The binder covered a largely helical, hydrophobic surface on a Microbacteriaceae protein containing the N-terminal domain of a type I restriction-modification system M subunit. Phenylalanines and leucines filled the middle of this surface, with charged side chains around its rim. The binder was an 81-residue, three-helix minibinder.

Target: MSAVIDAVLADTKPAVLEATKGIEALPEMLQAIKLQEAAGHQFYNTSPFDFGKLVADPADLRSNLNAYLAGFSPNVRDIFERFEFDKTLNKLAEKNKLFAVTEKFAQADFHPNTVS

Starting binder: GEEEEEEEVSAKARRLVEELYKYLPGGKYTIQFIGALLTLEDLDEEDDEDEEEAIDEAIKIAKEAVEEAEKKVEKKKEAAQ

A model of the two together, with the target as the first chain:
């Protein structure tokens, strides 16, 4: 397995998803703390998606990618909100460029190998 | 022709990448992808035959932005301490 962030997200996701069970009644702040503790990192993703699943479903890529980004911990989501990234996704999806970037990124330049 | 207009095509993407790197320092793959999407939107997009070249350029710019963010974060940490 690689050292890239998606490998870390995949590694921690079972623990994070298990931790989501039974905390829905807690305040949002406490939920985030418990999920960060479950992940062992200051970031996590609770969505059911990873890059492989996103690329495998081109028809739903726009909504699935949106859900993937919304699954990040609050500290990461805040950045996407400040940059209004949803508008970027909408514009690219309307022009059918969203999948083209995702597919090309997945097949050409995102082969996790030995880093450095 | 060679005025340094200082292209700002990647500037928003570089800022986004830099912000993400603060919280996801091991997140090169995801950050490169997000940076490429933003860069492509910022490029002079067209519905013509050059779409693949624009996508390749956006990916290249995003990879460079991630490398620059790594250097900047390391220098900022040293300067702060």
């Amino acid at each position: 397995m690689s050292a890239v962030i998606d490998a870390v997200l995949a590694d921690t996701k079972p623990a994070v998803l298990e931790a989501t069970k039974g905390i829905e009644a807690l305040p949002e702040m406490l939920q985030a703390i418990k999920l960060q503790e479950a992940a062992g990192h200051q970031f996590y993703n609770t969505s059911p998606f990873d890059f492989g699943k996103l690329v495998a479903d081109p028809a739903d890529l726009r909504s699935n990618l949106n859900a993937y980004l919304a699954g990040f911990s609050p500290n990461v989501r805040d950045i996407f909100e400040r940059f209004e990234f949803d508008k970027t996704l909408n514009k690219l999806a309307e022009k059918n460029k969203l999948f083209a970037v995702t597919e090309k990124f997945a097949q050409a330049d995102f082969h996790p190998n030995t880093v450095s | 022709g060679e005025e340094e207009e200082e292209e700002e095509v990647s500037a928003k993407a570089r800022r986004l990448v830099e912000e993400l790197y603060k919280y996801l320092p091991g997140g090169k793959y995801t950050i490169q992808f997000i940076g490429a999407l933003l860069t492509l939107e910022d490029l002079d997009e067209e519905d013509d035959e050059d779409e693949e070249e624009a996508i390749d350029e956006a990916i290249k710019i995003a990879k460079e932005a991630v490398e620059e963010a790594e250097k900047k974060v390391e220098k900022k940490k040293e300067a702060a301490q």

All structures and changes in binding described here were predicted, not measured. Each trial modified the working design, the best found up to that point. Replaced residues always belong to the binder, and their contact partners to the target.

## Trial 1: Positions 16, 26, 40 and 55

The first variant had asparagine in place of Leu16, aspartate in place of Gly26, tryptophan in place of Leu40 and valine in place of Ile55. Leu16 had packed against target Phe83 and Phe85, and Leu40 against Leu92 and Lys97. It ranked lower and was discarded. The binder shifted, and Trp40 lost Lys97. Asn16 only grazed Phe83, probably because a polar amide suits an aromatic patch poorly.

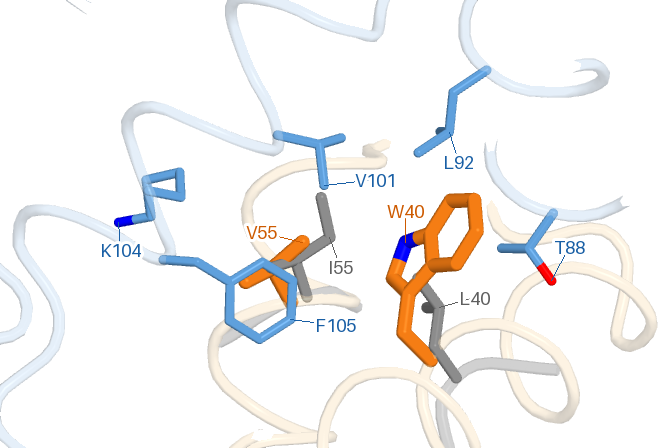
Valine in place of Ile55 and tryptophan in place of Leu40, with the old binder overlaid on the new pose, show old side chains in gray, new ones in orange, and target Leu92, Val101 and Lys104 in blue. The close-ups each come from a single predicted structure, whose polar contacts are dashed; the text goes by what most predictions agree on, which may be fewer bonds.

## Trial 2: Positions 24, 28 and 45

Isoleucine went in place of Leu24, serine in place of Lys28 and valine in place of Glu45. Loop residue Leu24 had rested on target Phe43 and Val76. The ranking barely moved, and the working design stayed. Ile24 kept both partners and added Ile5, apparently an equivalent hydrophobic fit.

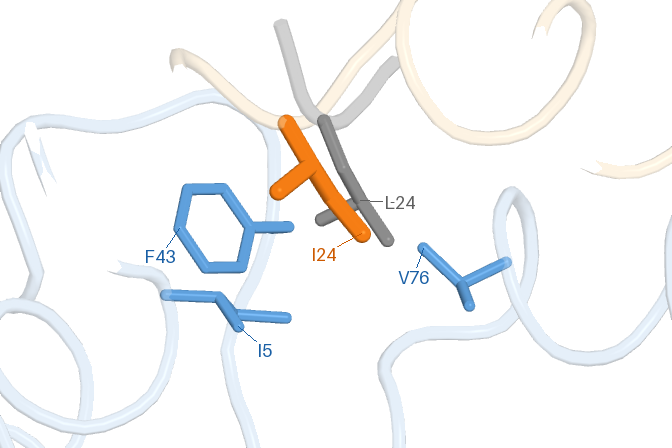
Isoleucine in place of Leu24 is shown with target Ile5, Phe43 and Val76.

## Trial 3: Positions 16, 27, 59 and 63

Next came phenylalanine in place of Leu16, serine in place of Gly27, leucine in place of Ile59 and glutamate in place of Lys63. Leu16 had touched target Phe83 and Phe85, and Ile59 had touched Lys104 and Phe105. The modelled interface deteriorated, so none was kept. Phe16 additionally reached Ile79 and Phe80, but the pose shifted and binder Phe33 lost Phe51 and Leu65, perhaps outweighing that gain.

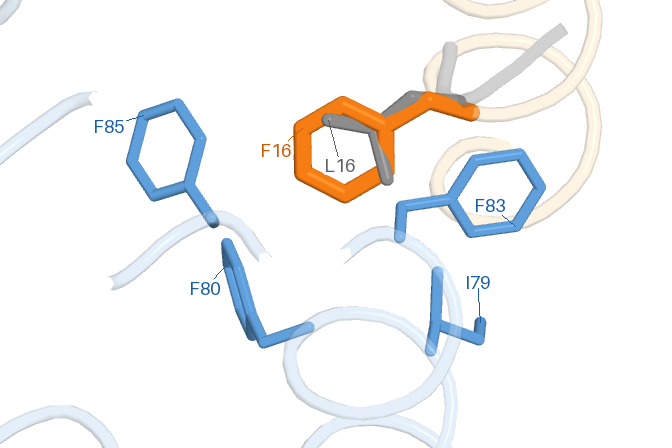
Phenylalanine in place of Leu16 is shown with target Ile79, Phe80, Phe83 and Phe85.

## Trial 4: Positions 33, 37, 38 and 63

This variant carried glutamate in place of Phe33, valine in place of Leu37, isoleucine in place of Leu38 and arginine in place of Lys63. Phe33 had sat among target Phe51, Leu65, Val101, Thr102 and Phe105, with Leu37 nearby against Phe85 and Leu92. It ranked far lower and was dropped. No reliable pose emerged; burying a charge in Phe33's hydrophobic pocket was a likely contributor.

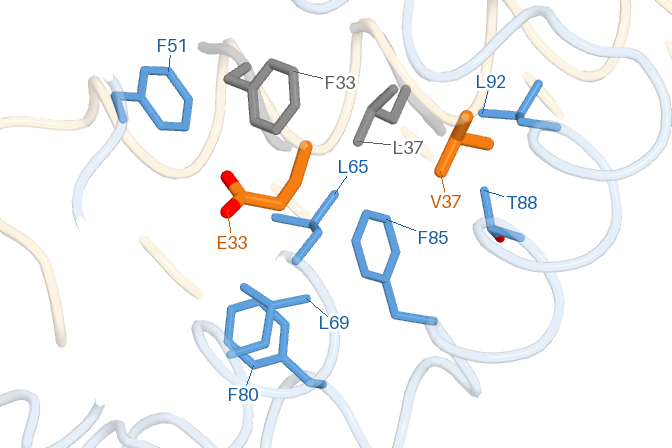
Glutamate in place of Phe33 and valine in place of Leu37 are overlaid on the earlier pose near target Phe51, Leu65, Phe85 and Leu92.

## Trial 5: Positions 19, 32, 45 and 59

The replacements were alanine in place of Glu19, glutamate in place of Gln32, glycine in place of Glu45 and alanine in place of Ile59. Glu19 had formed a salt bridge with target Arg82. Predicted binding was essentially unchanged, and the variant was set aside. Ala19 touched only Ile79, suggesting that the bridge contributed little.

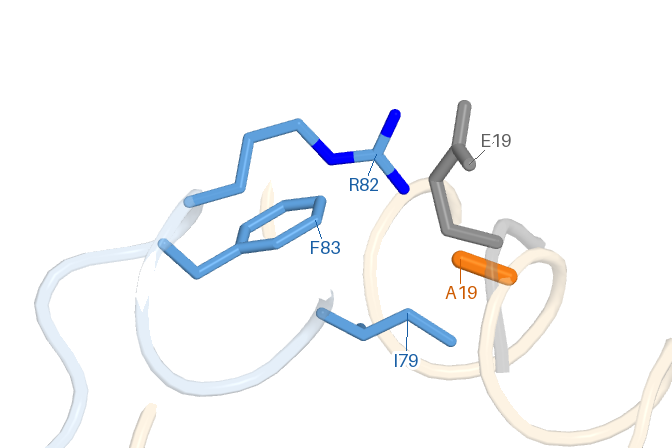
Alanine in place of Glu19 is shown with target Ile79, Arg82 and Phe83.

## Trial 6: Positions 24, 44 and 63

Methionine was tried in place of Leu24, serine in place of Asp44 and methionine in place of Lys63. Only Leu24 had steady partners, target Phe43 and Val76. The modelled interaction got stronger, and this became the working design. Met24 also reached Phe72, Ser44 made a backbone hydrogen bond to Lys95, and Met63 touched Pro112. Methionine's flexible reach may have helped, though no replacement was tested alone.

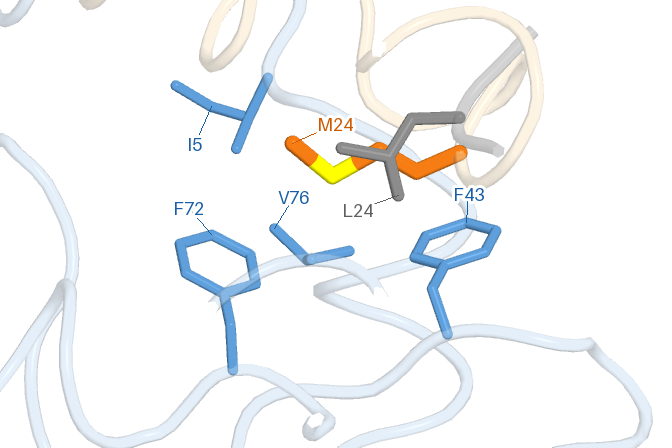
Methionine in place of Leu24 is shown with target Phe43, Phe72 and Val76.

## Trial 7: Positions 36, 48, 51 and 59

This trial put glutamate in place of Ala36, proline in place of Asp48, aspartate in place of Glu51 and asparagine in place of Ile59. Ala36 and Ile59 had both touched target Phe105. The variant ranked about level and was not adopted. Glu36 added Val101 while Asn59 made only glancing contact, so packing at position 59 seemed dispensable.

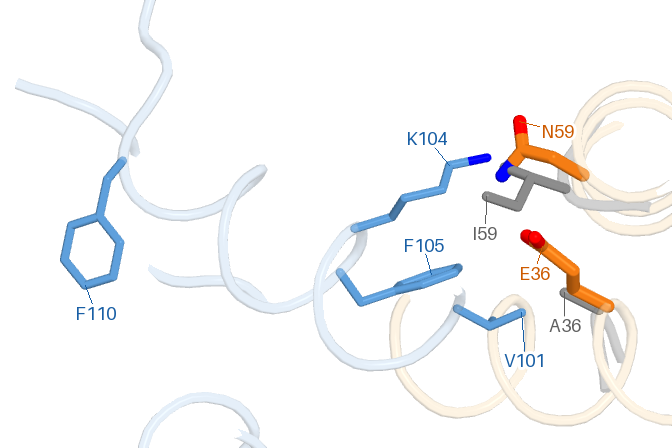
Asparagine in place of Ile59 and glutamate in place of Ala36 are shown with target Val101, Lys104 and Phe105.

## Trial 8: Positions 12, 23, 34 and 63

Proline went in place of Lys12, histidine in place of Tyr23, glycine in place of Ile34 and glutamine in place of Met63. Lys12 had touched target Phe83, Tyr23 had touched Asn75 and Ile79, and Ile34 had packed against Leu69, Phe80 and Phe85. Predicted binding was much weaker, and the variant was rejected. Its placement was uncertain. Proline and glycine may have destabilized their helices, and glycine also removed a central hydrophobic side chain.

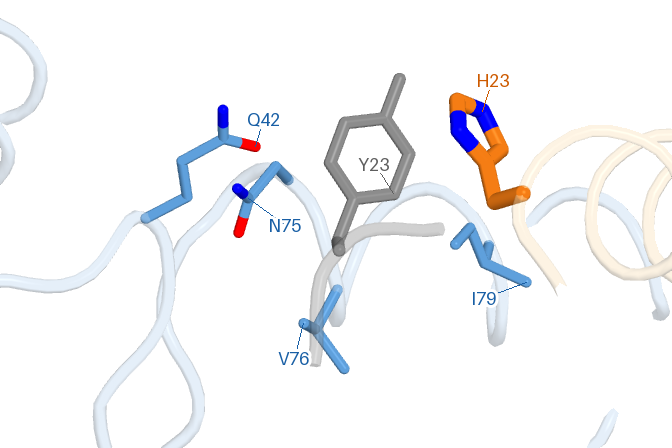
Histidine in place of Tyr23 is overlaid on the earlier pose near target Asn75 and Ile79.

## Trial 9: Positions 22, 24, 37 and 48

The variant had tyrosine in place of Lys22, proline in place of Met24, isoleucine in place of Leu37 and tyrosine in place of Asp48. Met24 had covered target Phe43, Phe72 and Val76, and Leu37 had contacted Phe85, Leu92, Leu98 and Val101. The modelled interface deteriorated sharply, leaving the working design as it was. Pro24 touched only Gln42, and Ile37 traded Leu98 for Thr88 and Leu89. Backbone hydrogen bonds to target Asp6 vanished, possibly because proline reshaped the loop.

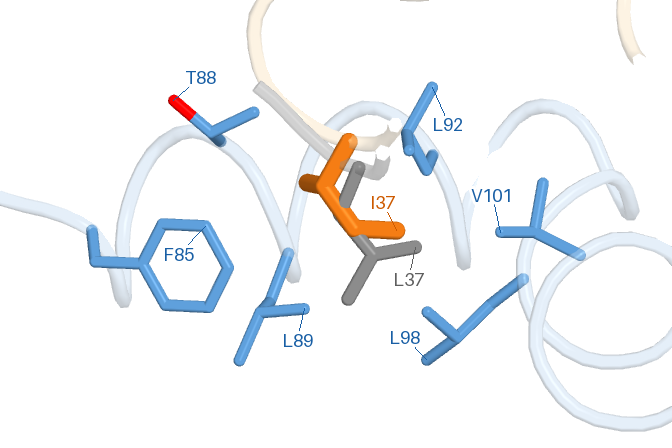
Isoleucine in place of Leu37 is shown with target Phe85, Leu89, Leu92 and Leu98.

## Trial 10: Positions 16, 23, 27 and 29

Here methionine stood in place of Leu16, isoleucine in place of Tyr23, serine in place of Gly27 and arginine in place of Tyr29. Leu16 had touched target Phe83 and Phe85, while Tyr29 had lain against Val4, Ile5, Asp6 and Phe110. The variant ranked higher and became the working design. Met16 added Ile79 and Phe80, Ile23 added Gln42, Ser27 met Phe43, and Arg29 hydrogen-bonded to the Phe105 backbone. Phe16 had reached the same partners as Met16, so methionine's flexibility or the accompanying replacements may have made the difference.

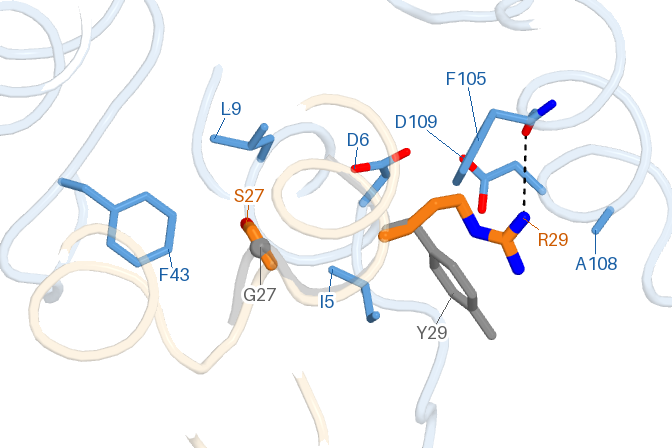
Arginine in place of Tyr29 and serine in place of Gly27 are shown with target Ile5, Phe43 and Phe105.

## Trial 11: Positions 10, 26 and 33

Lysine was put in place of Ser10, serine in place of Gly26 and tyrosine in place of Phe33, which had occupied the pocket between target Phe51 and Phe105. The modelled interaction held steady, and nothing was carried forward. Tyr33 kept the packing and hydrogen-bonded to Thr102, perhaps merely repaying the cost of burying its hydroxyl.

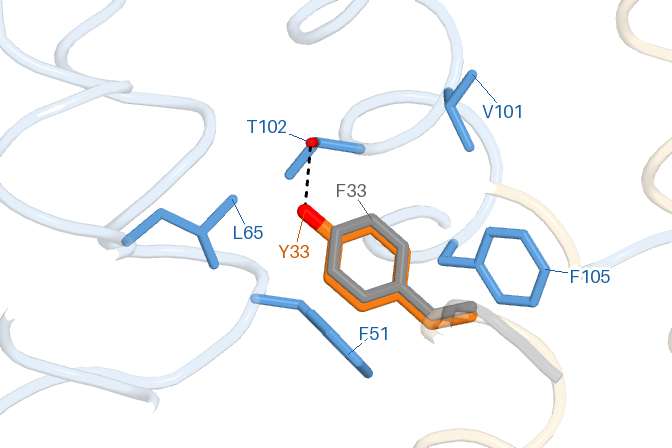
Tyrosine in place of Phe33 is shown with target Phe51, Thr102 and Phe105.

## Trial 12: Positions 23, 28, 37 and 40

Tyrosine returned in place of Ile23, with methionine in place of Lys28, valine in place of Leu37 and methionine in place of Leu40. Leu37 had touched target Phe85, Leu92 and Val101, and Leu40 had touched Leu92 and Lys97. The set was predicted to impair binding and was discarded. Every replaced position lost a contact. Val37 was probably too short to reach Val101, and Met40 no longer met Lys97.

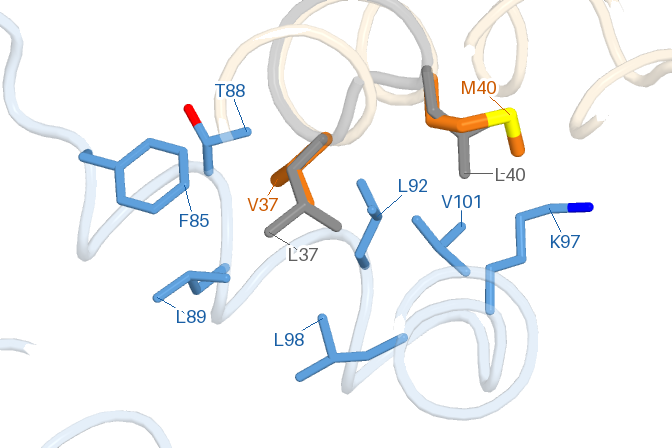
Valine in place of Leu37 and methionine in place of Leu40 are shown with target Leu92, Lys97 and Val101.

## Trial 13: Positions 26, 30, 32 and 56

This trial combined serine in place of Gly26, leucine in place of Thr30, isoleucine in place of Gln32 and asparagine in place of Asp56. Thr30 had hydrogen-bonded to target Asp6 and Tyr68, Gln32 had touched Phe105, and Asp56 had paired with Lys104. The modelled interface improved, and all four entered the working design. Leu30 packed against Ile5 and Phe72, and Ile32 against Phe105. Hydrophobic packing plausibly outweighed the lost hydrogen bonds and salt bridge.

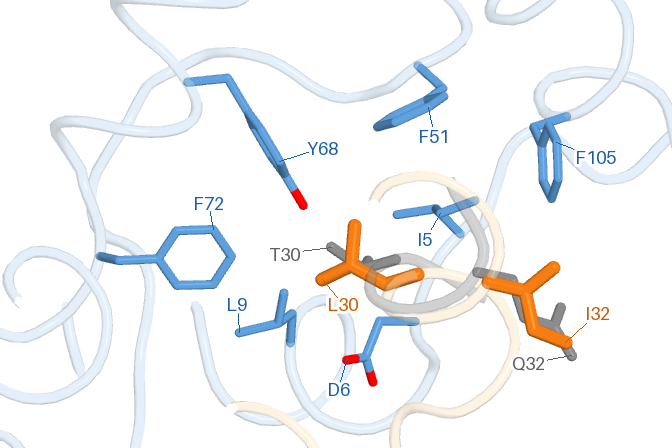
Leucine in place of Thr30 and isoleucine in place of Gln32 are shown with target Ile5, Phe72 and Phe105.

## Trial 14: Positions 6, 14 and 33

Leucine went in place of both Glu6 and Arg14, neither a steady contact, and tyrosine in place of Phe33, which lay against target Phe51 and Leu65. The ranking stayed about the same, as did the working design. Tyr33 again bonded to Thr102 but lost Leu65, apparently an even exchange.

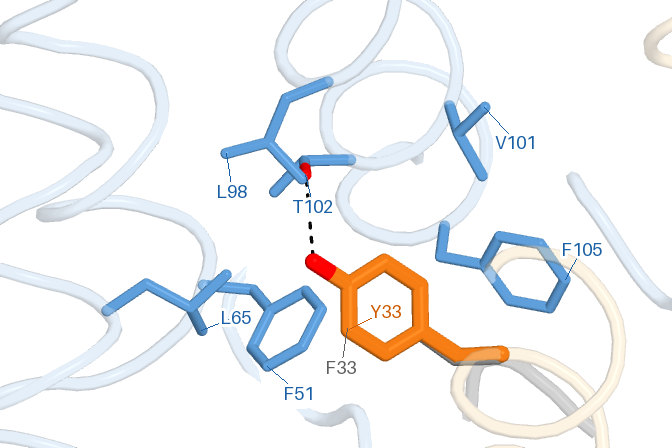
Tyrosine in place of Phe33 is shown with target Phe51, Leu65 and Thr102.

## Trial 15: Positions 15, 33, 38 and 75

Tyrosine in place of Phe33 was now joined by alanine in place of Arg15, methionine in place of Leu38 and alanine in place of Lys75. Arg15 had touched target Phe83, and Leu38 had touched Phe85 and Thr88. Predicted binding hardly changed, and the variant was left behind. Ala15 and Met38 kept those partners, suggesting tolerant positions, and Tyr33's bond to Thr102 again brought no evident gain.

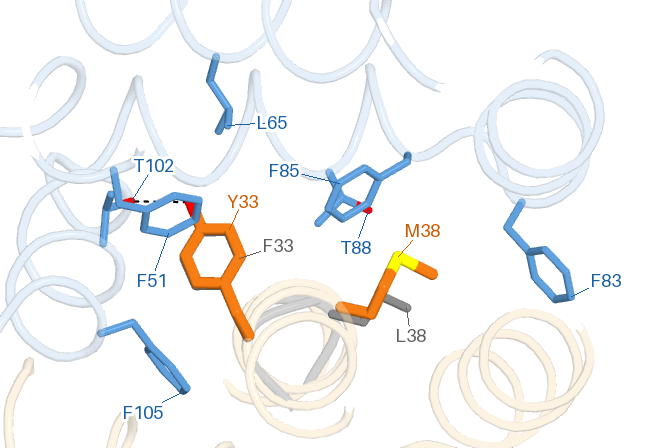
Tyrosine in place of Phe33 and methionine in place of Leu38 are shown with target Phe85, Thr88 and Thr102.

## Trial 16: Positions 29, 32, 38 and 59

Glutamate was placed in place of both Arg29 and Leu38, with valine in place of Ile32 and threonine in place of Ile59. Arg29 had hydrogen-bonded to the backbone of target Phe105 and Gln107. The variant ranked much the same and was not retained. Glu29 lost those bonds, while Glu38 gained one to Thr88. Arginine's bonds therefore seemed replaceable.

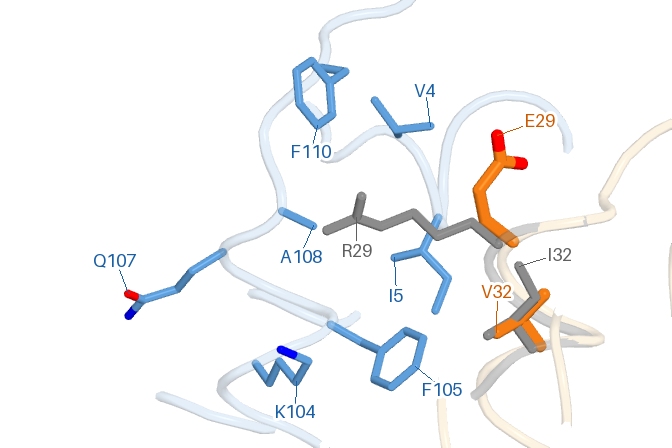
Glutamate in place of Arg29 and valine in place of Ile32 are shown with target Ile5, Phe105 and Gln107.

## Trial 17: Positions 16, 23, 30 and 36

Tryptophan went in place of both Met16 and Leu30, valine in place of Ile23 and leucine in place of Ala36. Met16 had spanned target Ile79, Phe80, Phe83 and Phe85, and Leu30 had touched Ile5 and Phe72. The modelled interaction got much weaker, and the variant was dropped. Trp30 reached Phe51 and Tyr68, but Trp16 lost Phe80 and Phe85, and binder Lys12 and Arg15 left Phe83. The bulky rings may have prevented close seating.

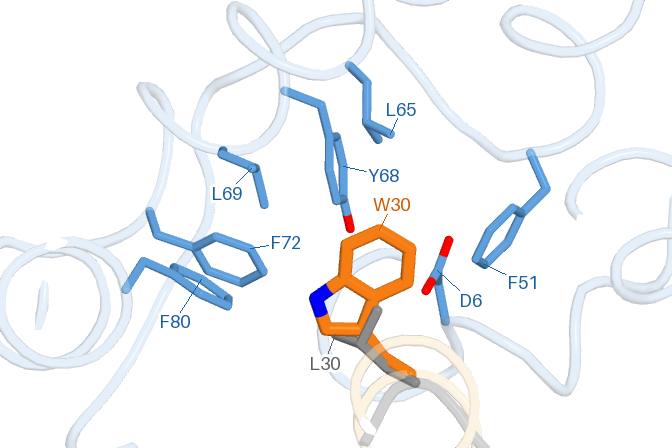
Tryptophan in place of Leu30 is shown with target Phe51, Tyr68 and Phe72.

## Trial 18: Positions 15, 56 and 71

The replacements were alanine in place of Arg15, arginine in place of Asn56 and arginine in place of Lys71. Arg15 had touched target Phe83, and Asn56 had brushed Lys104. With predicted binding about equal, the working design stood. Ala15 kept its partner, and neither new arginine engaged the target, which probably explained the indifference.

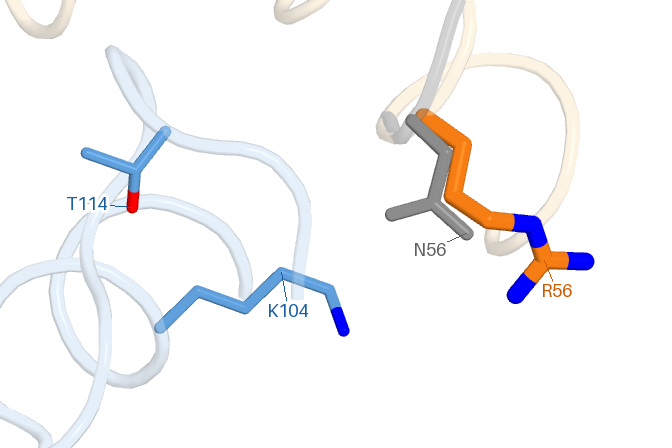
Arginine in place of Asn56 is shown with target Lys104 and Thr114.

## Trial 19: Positions 37, 40, 51 and 55

This variant had tryptophan in place of Leu37, valine in place of Leu40 and arginine in place of both Glu51 and Ile55. Both leucines had packed against target Leu92, and Ile55 against Ala100, Val101 and Lys104. It ranked lower and was discarded. Trp37 reached toward Phe51 and Leu65, Val40 moved to Phe105, and neither held Leu92. That loss, and Arg51's like charge beside Lys97, probably contributed.

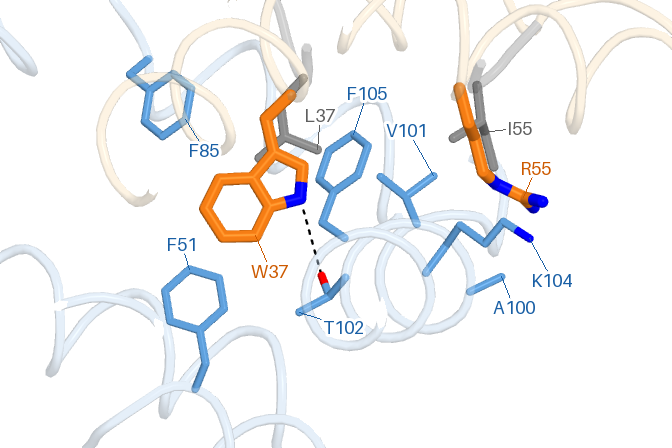
Tryptophan in place of Leu37 and arginine in place of Ile55 are shown with target Phe51, Phe85, Lys104 and Phe105.

## The design and its target

The best design came from trial 13 and included the replacements from trials 6 and 10. It ranked far higher than the starting binder, with a confidently predicted interface.

Final binder: GEEEEEEEVSAKARRMVEELYKIMPSSKRLIIFIGALLTLEDLSEEDDEDEEEAINEAIKIAMEAVEEAEKKVEKKKEAAQ

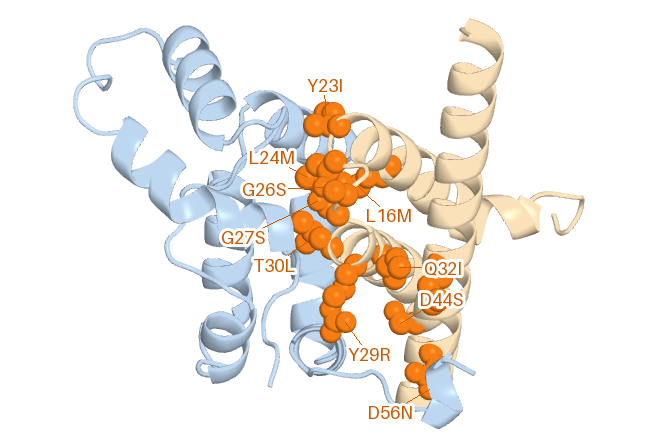
The final complex shows the target in pale blue, the binder in pale orange, and side chains differing from the start as orange spheres.

Because replacements came in groups, individual preferences remained inferences. The predictions favored a hydrophobic core on the binder's second helix: phenylalanine or tyrosine at 33 between target Phe51 and Phe105, isoleucine at 34 against Phe80 and Phe85, and leucines at 37 and 40 against Leu92. Around it, they favored methionine at 16 and leucine at 20 near target Ile79 and Phe80, and medium-sized nonpolar side chains at binder positions 23, 24, 30, 32 and 55. Salt bridges to target Arg82 and Lys104 appeared optional.

The predictions disfavored variants with charge at binder position 33, polar or bulky residues at 16, substitutes for Leu37 or Leu40, proline or glycine at important contacts, or positive charge facing target Lys97.